The target is hemerythrin subunit alpha from Lingula anatina: VKVPEPFAWNESFATSYKNIDLEHRTLFNGLFALSEFNTRDQLLACKEVFVMHFRDEQGQMEKANYEHFEEHRGIHEGFLEKMGHWKAPVAQKDIKFGMEWLVNHIPTEDFKYKGKL

The starting antibody Fv, numbered sequentially along each chain: VH: QVQLVQSGAEVKKPGSSVKVSCKASGGTSSLDLLSWVRQAPGQGLEYLGWILTGSDIAKYNEKFKGRVTITADKSTSTAYMELSSLRSEDTAVYYCARESDGGSPYKPLEYWGQGTMVTVSS VL: DVVMTQSPLSLPVTLGQPASISCRSSQSPPEINLNSFLYWFQQRPGQSPRRLIYKISDLSSGVPDRFSGSGSGTDFTLKISRVEAEDVGVYYCMQIVGLSVTFGQGTKLEIK

The two are predicted to dock like this:
């Protein structure tokens, strides 16, 4: 899996839903900011944007009766359980895990809902 | 349906701490956004913070800077709010409130506990 | 910080007459916080608060259709077309920014 350099959202991650794509950008920005400033405040901000995004995205899936909603929610919950244990300064291996997770999650799981929300 | 049952009333001295519990029953979501709100006698509603249960991710109203801690125990379906360094101005009814099932951000604060009166007096 | 300002703070109404409560937010929701909408809550005497309206104008389950919400930007209104005795209580507007909640001061509705 190739993590972009610099770590930032780009058009290859577009889901075709403008609101979701905007929220995905905040996830990239959150992890990047954490890698640069690795503080308690940056970690909390990063956690918050992930929670907000997952709940917004899940709300859209649920409203649309998306057939894989429960599996997708389970994947999100698994990531949040891991991220919930992070403490600043976050180990670089954990930040890298989050970056790799995000880069893989969007095209493998989020793209499945294209045209279905 | 989700029901939230809170711990009983407490009388505390200034400078001490209080820990209020909120036990949930019903519902099917494994991660729930749960908030704490208080209301001083004759006053309006004031937000304290939230926790996403199961992950222990929480955020607090900066007004309380370091005095409030919100936690959860998934095994007992119970959330807690602890307020330290109590002052007489902290006398209030404390409520927990949870979002609707399914984690919808459009339906916050759907279920409310019955409230817990905390009185701080010397 | 977001400040929610309600008007009036005290609202005496004759039974059967309409009532209107205004709420102004100090800022529009940020673009990234796409689900930041205005909500209305009712608190009857001696009870926990109850959400009446979500998403500016959508009635919560079990809320009578004499309640309506409207507005956009920073200006919002709750209306009761004909006030009934059970409507006595305090009404709060609320906005979410991020996942953080801000309430208005409350408007006390009384039957005069």
């Amino acid at each position: 899996v190739k993590v972009p350099e610099p770590f930032a959202w780009n058009e290859s991650f577009a889901t075709s839903y403008k609101n979701i794509d905007l929220e995905h950008r905040t996830l990239f920005n959150g992890l990047f900011a954490l890698s640069e400033f690795n503080t308690r405040d940056q970690l909390l901000a990063c956690k918050e944007v992930f929670v907000m995004h997952f709940r917004d995205e899940q709300g859209q899936m649920e409203k649309a009766n998306y057939e894989h909603f429960e599996e997708h929610r389970g994947i999100h919950e698994g990531f949040l359980e891991k991220m919930g244990h992070w403490k600043a300064p976050v180990a670089q291996k954990d930040i890298k895990f989050g970056m790799e997770w995000l880069v893989n999650h969007i095209p493998t799981e989020d793209f499945k809902y294209k045209g279905k929300l | 349906q989700v029901q939230l049952v809170q711990s009983g009333a407490e009388v505390k001295k200034p400078g001490s701490s209080v820990k209020v519990s909120c036990k949930a029953s019903g519902g099917t979501s494994s991660l729930d956004l749960l908030s704490w709100v208080r209301q001083a006698p004759g006053q309006g509603l004031e937000y304290l913070g939230w926790i996403l249960t199961g992950s222990d991710i929480a955020k607090y109203n900066e007004k309380f800077k370091g005095r409030v801690t919100i936690t959860a125990d998934k095994s007992t379906s119970t959330a807690y709010m602890e307020l330290s360094s109590l002052r007489s101005e902290d006398t209030a009814v404390y409520y927990c409130a949870r979002e609707s099932d399914g984690g919808s951000p459009y339906k916050p604060l759907e279920y409310w506990g019955q409230g817990t009166m905390v009185t701080v007096s010397s | 910080d977001v400040v929610m300002t309600q008007s009036p703070l005290s609202l005496p109404v004759t039974l059967g007459q309409p009532a209107s409560i205004s709420c102004r937010s100090s800022q529009s929701p940020p673009e990234i916080n796409l689900n930041s909408f205005l909500y209305w809550f009712q608190q009857r005497p001696g009870q926990s608060p109850r959400r009446l309206i979500y998403k500016i104008s959508d009635l919560s389950s079990g809320v009578p259709d004499r309640f309506s919400g409207s507005g956009s930007g920073t200006d919002f209104t709750l209306k009761i077309s004909r006030v009934e005795a059970e409507d006595v209580g305090v009404y709060y507007c609320m906005q979410i920014v991020g996942l953080s909640v801000t309430f208005g001061q409350g408007t006390k509705l009384e039957i005069k």

All structures and binding outcomes here are predictions from modeled complexes, not measurements.

## Trial 1: CDR-H3 and CDR-L1

Heavy Gly102Tyr with light Ile32His/Asn33Val yields a looser predicted binder. Heavy Tyr102 rests against target Glu62, but light His32 keeps only target Thr26, giving up Leu22, and light Val33 still just grazes target Met52. Polar bonds to target Glu77 and Glu81 also disappear, which may outweigh the new packing.

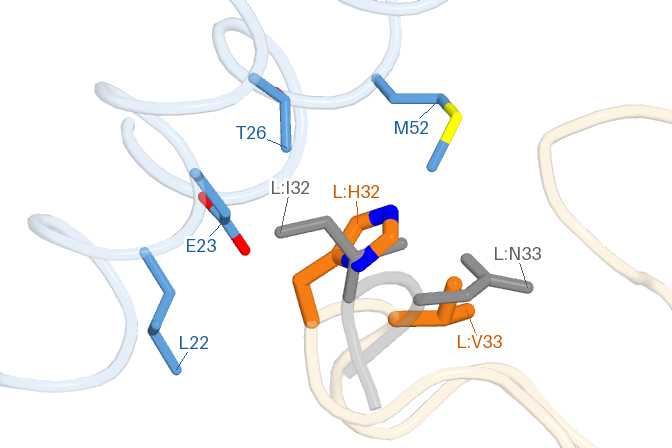
Light Ile32His/Asn33Val, with old side chains gray, new ones orange, and target Leu22, Glu23, Thr26 and Met52 blue. Here and below, any dashes link polar atoms that lie close in one sampled model; the text counts only contacts that most of the models share.

## Trial 2: CDR-H2 and CDR-L1

For heavy Trp50Asp with light Asn33Gln/Asn35Arg, computed binding is far weaker. No reliable pose emerges. Heavy Trp50 originally lies against target Glu48, so an aspartate could trade packing for repulsion, although the light changes may also contribute.

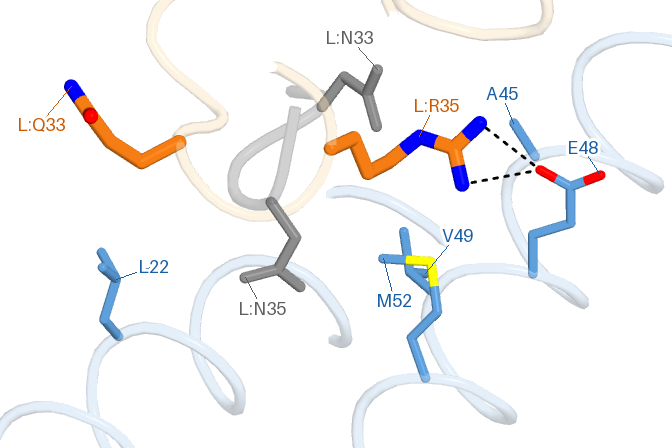
Light Asn33Gln/Asn35Arg, with the old binder overlaid on the new pose, near target Leu22, Glu48 and Met52.

## Trial 3: Heavy 54, 101 and 103

Heavy Gly54His/Asp101Arg/Gly103Trp is predicted to be highly detrimental to binding. The original residues only brush target Glu81, Glu62 and Arg55, respectively. Larger side chains may crowd the interface or restrict the loops, but the pose is too uncertain to tell.

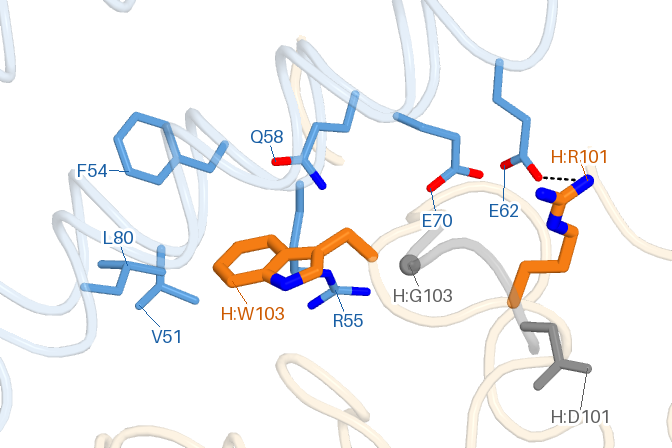
Heavy Asp101Arg/Gly103Trp among target residues including Arg55, Gln58 and Glu62.

## Trial 4: Heavy 31, 57 and 101

Heavy Leu31Tyr/Ile57Tyr/Asp101Asn yields a much looser modeled binder. Heavy Leu31 originally meets target Glu77, while heavy Ile57 fits against target Lys47, Val51 and Gly84. Tyrosines may be too bulky here, though without a dependable pose no single change can be blamed.

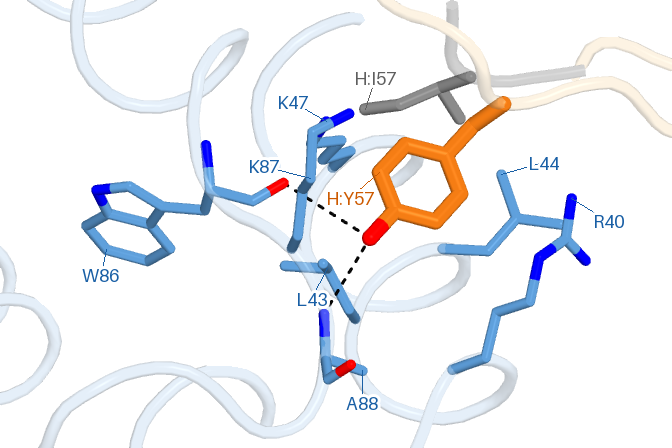
Heavy Ile57Tyr, with the old binder overlaid, near target Leu44, Lys47 and Trp86.

## Trial 5: Heavy 50 and 103, light 34

Computed binding is far weaker for heavy Trp50Arg/Gly103Glu with light Leu34Tyr. The new charges look complementary to target Glu48 and Arg55, yet no trustworthy complex results. As in trial 2, removing the tryptophan's broad surface is one possible cause.

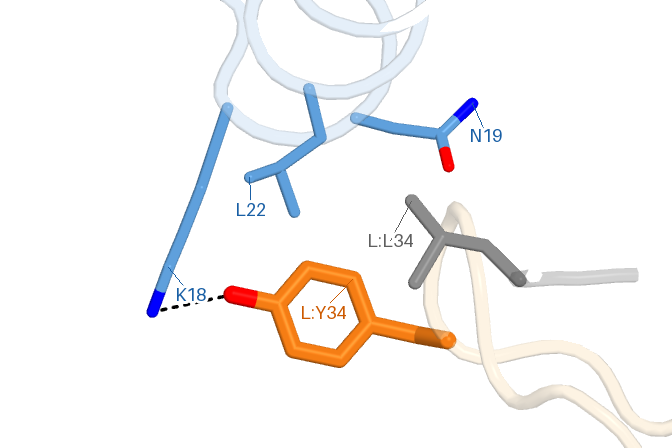
Light Leu34Tyr, with the old binder overlaid, near target Lys18, Asn19 and Leu22.

## Trial 6: Heavy 59

Heavy Lys59Trp is expected to harm binding severely. The lysine lies against target Glu48 and forms a salt bridge with it, whereas the variant cannot be placed reliably. Lost charge and added bulk are both plausible causes. The starting design remains the best design so far.

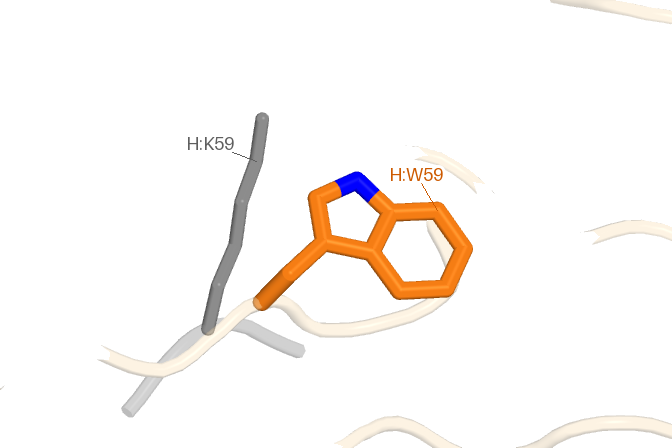
Heavy Lys59Trp, with the old binder overlaid and no target residue close enough to draw.

## Trial 7: CDR-H3 and CDR-L2

Heavy Asp101Gly/Gly102Phe with light Leu59Arg yields a tighter predicted binder and is carried forward. Both heavy positions previously only skim the target. Now the Gly101 backbone hydrogen-bonds to target Arg55, and Phe102 nestles among target Arg55, Gln58, Phe69 and Arg73.

An aromatic ring suits such a site because it can lie against both another ring and the flat ends of arginines. Light Arg59 makes no lasting contact, so the heavy changes are the likelier contributors, although neither is tested alone.

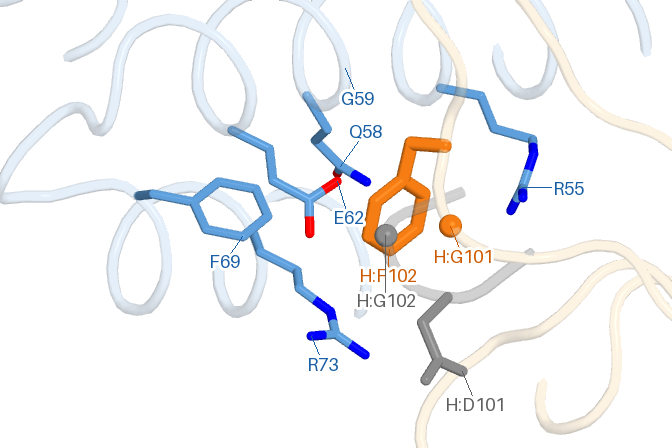
Heavy Asp101Gly/Gly102Phe, with the old binder overlaid, near target Arg55, Gln58, Phe69 and Arg73.

## Trial 8: CDR-H1 and CDR-L3

Computed binding tightens with heavy Leu31Met/Leu33Ile and light Val97Leu, giving the best design so far. Heavy Met31 retains target Glu77, reaches Leu80 and makes a backbone hydrogen bond to Arg55. Heavy Ile33 firms up a glancing contact with target Arg55, and light Leu97 just reaches target Glu48. Together, these nonpolar replacements appear to refine the fit.

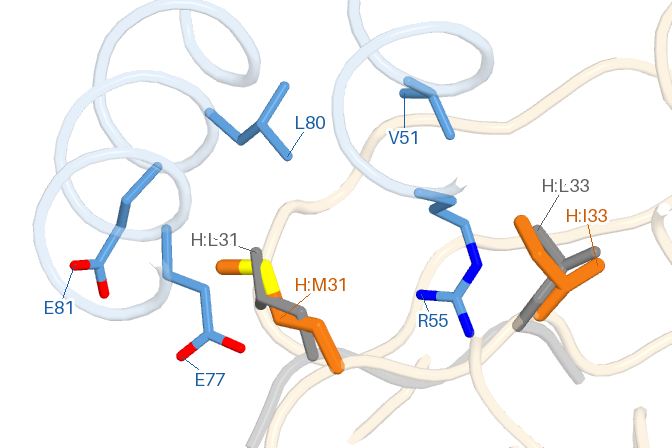
Heavy Leu31Met/Leu33Ile with target Arg55, Glu77 and Leu80.

## Trial 9: Heavy 31, 99 and 102

Heavy Met31Arg/Glu99Gln/Phe102Trp is predicted to be strongly detrimental relative to the best design so far. Heavy Arg31 loses target Leu80 and the backbone bond to Arg55. Heavy Gln99 reduces a salt bridge with that arginine to a hydrogen bond, and heavy Trp102 leaves target Arg55 and Gln58 for Glu62. New backbone bonds form along CDR-H3, but apparently cannot offset the weakened hold on the arginine's side chain.

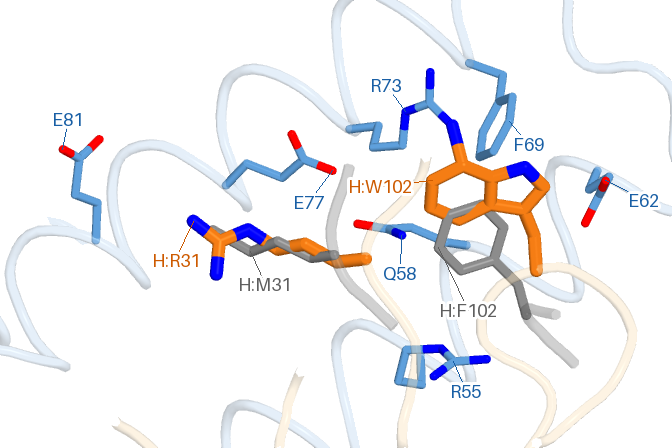
Heavy Met31Arg/Phe102Trp with target Arg55, Glu62, Phe69, Arg73 and Glu77.

## Trial 10: Heavy 33 and 102, light 34

Heavy Ile33Asp/Phe102Arg with light Leu34Thr yields a looser modeled binder. Heavy Asp33 forms a salt bridge with target Arg55, and heavy Arg102 pairs with target Glu62 and Glu70. However, the pose shifts, the phenylalanine's packing against target Arg55, Gln58 and Arg73 goes, and light 34 leaves target Asn19. The added charge pairs seem a poor exchange for the earlier fit.

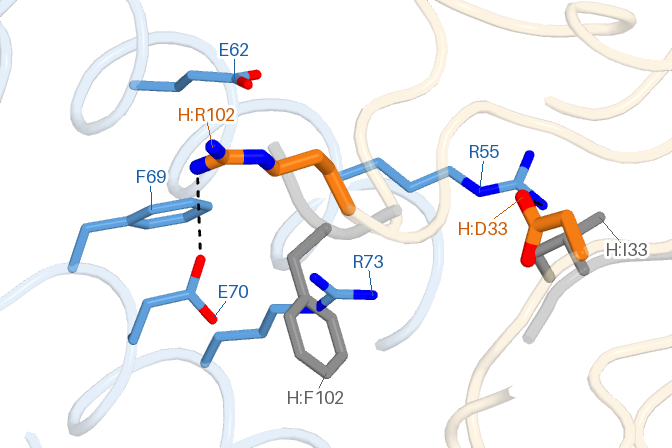
Heavy Ile33Asp/Phe102Arg, with the old binder overlaid, near target Arg55, Glu62 and Glu70.

## Trial 11: Heavy 33

For heavy Ile33Glu alone, computed binding is weaker. A salt bridge again replaces packing against target Arg55, and again the pose moves. Heavy Met31 loses its bond to target Arg55, and heavy Trp50 parts from target Glu48. Since heavy Glu99 already pairs with the arginine, another acid may not repay the cost of shedding its water.

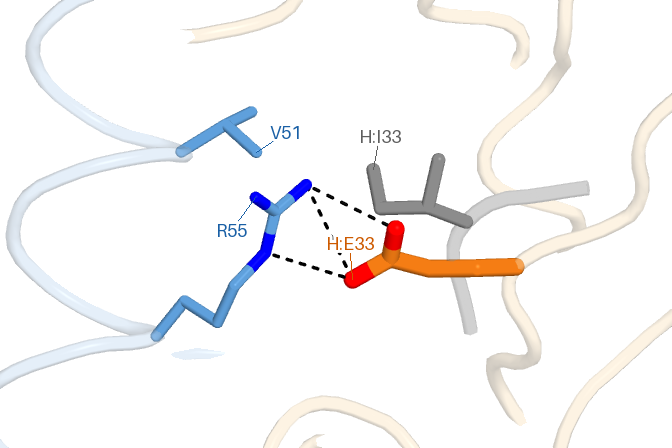
Heavy Ile33Glu with target Val51 and Arg55.

## Trial 12: Heavy 58

Heavy Ala58Thr is expected to be roughly neutral for binding and is not kept. Either side chain only grazes target Leu44, and gains and losses elsewhere appear to cancel.

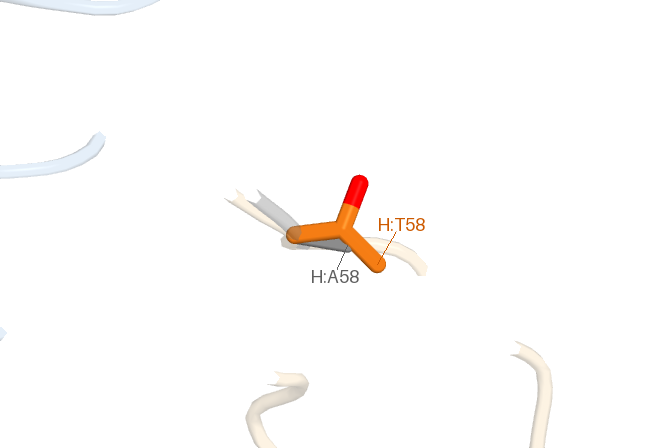
Heavy Ala58Thr, with no target residue close enough to draw.

## Trial 13: Heavy 59

Heavy Lys59Met yields a looser predicted binder. Methionine lies against target Lys47 and Glu48, but the lysine's salt bridge to Glu48 and contact with Leu44 are gone, and the pose shifts. Both this slender replacement and the bulky tryptophan fare worse, suggesting that the positive charge matters.

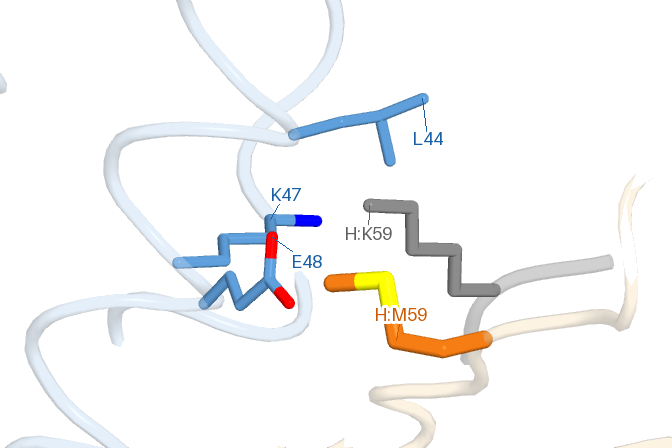
Heavy Lys59Met with target Leu44, Lys47 and Glu48.

## Trial 14: Heavy 54, 99 and 104

Computed binding is probably weaker for heavy Gly54Asn/Glu99Asp/Ser104Ala, which is set aside. The shorter heavy Asp99 preserves the salt bridge to target Arg55, heavy Asn54 has no stable contact, and heavy Ala104 merely brushes the target. Heavy Lys74 loses its bridge to target Glu81, but the contacts offer no clear explanation.

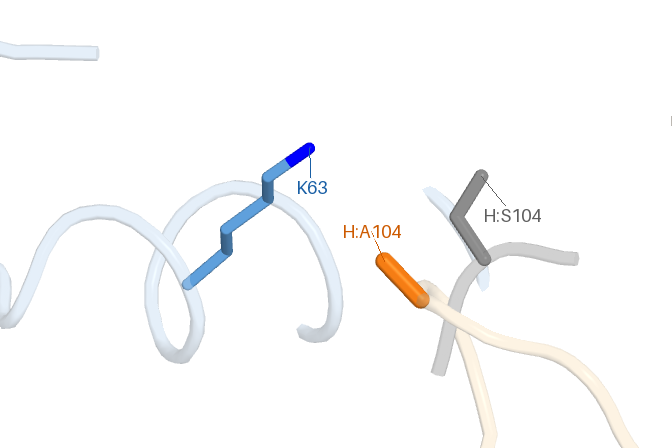
Heavy Ser104Ala, with the old binder overlaid, near target Lys63.

## Trial 15: Light 32

Light Ile32Asn is predicted to be slightly beneficial and is kept. In this background neither residue contacts the target consistently, and the bridge from heavy Lys74 to target Glu81 is lost. The contacts do not explain the small gain.

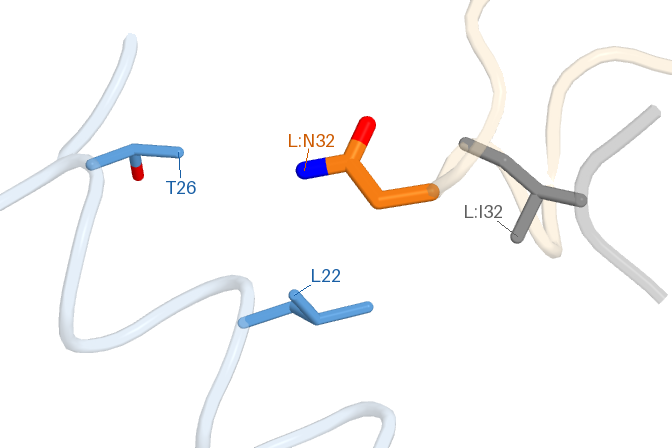
Light Ile32Asn, with the old binder overlaid, near target Leu22 and Thr26.

## What the predictions favor

The best design overall combines heavy Leu31Met/Leu33Ile/Asp101Gly/Gly102Phe with light Ile32Asn/Leu59Arg/Val97Leu. Its interface is modeled with confidence, and its predicted binding is far better than the starting design's.

Its sequence: VH: QVQLVQSGAEVKKPGSSVKVSCKASGGTSSMDILSWVRQAPGQGLEYLGWILTGSDIAKYNEKFKGRVTITADKSTSTAYMELSSLRSEDTAVYYCARESGFGSPYKPLEYWGQGTMVTVSS VL: DVVMTQSPLSLPVTLGQPASISCRSSQSPPENNLNSFLYWFQQRPGQSPRRLIYKISDRSSGVPDRFSGSGSGTDFTLKISRVEAEDVGVYYCMQILGLSVTFGQGTKLEIK

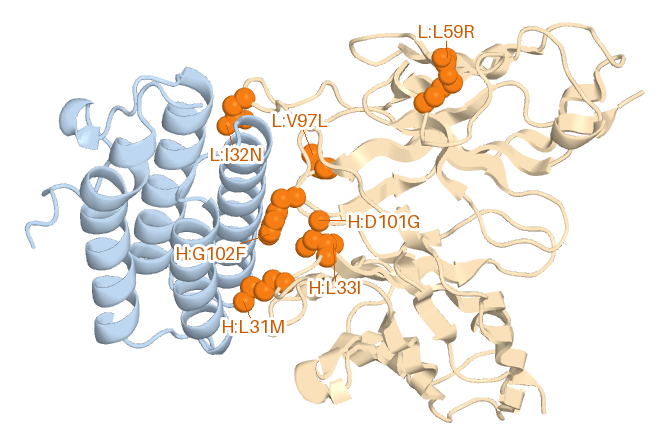
The final complex, with the target pale blue, the binder pale orange and side chains that differ from the start as orange spheres.

The predictions favor a binder that surrounds target Arg55 with an acid at heavy 99 and nonpolar packing from heavy Ile33 and Phe102, the latter also reaching target Phe69 and Arg73. Heavy Met31 extends the packing to target Glu77 and Leu80. These nonpolar residues, like heavy Gly101, enter in groups, so their individual shares remain uncertain.

At target Glu48, the favored partner is a positive heavy Lys59, with aromatic heavy Trp50 alongside. Aliphatic heavy Leu52, heavy Ile57 and light Leu99 cover target Val51, and heavy Ser30 hydrogen-bonds to target Glu77.

The predictions disfavor uncharged replacements at heavy 59 and acids at heavy 33. More tentatively, they argue against replacing heavy Trp50, loading the heavy loops with several bulky residues at once, or adding salt bridges at the expense of existing packing.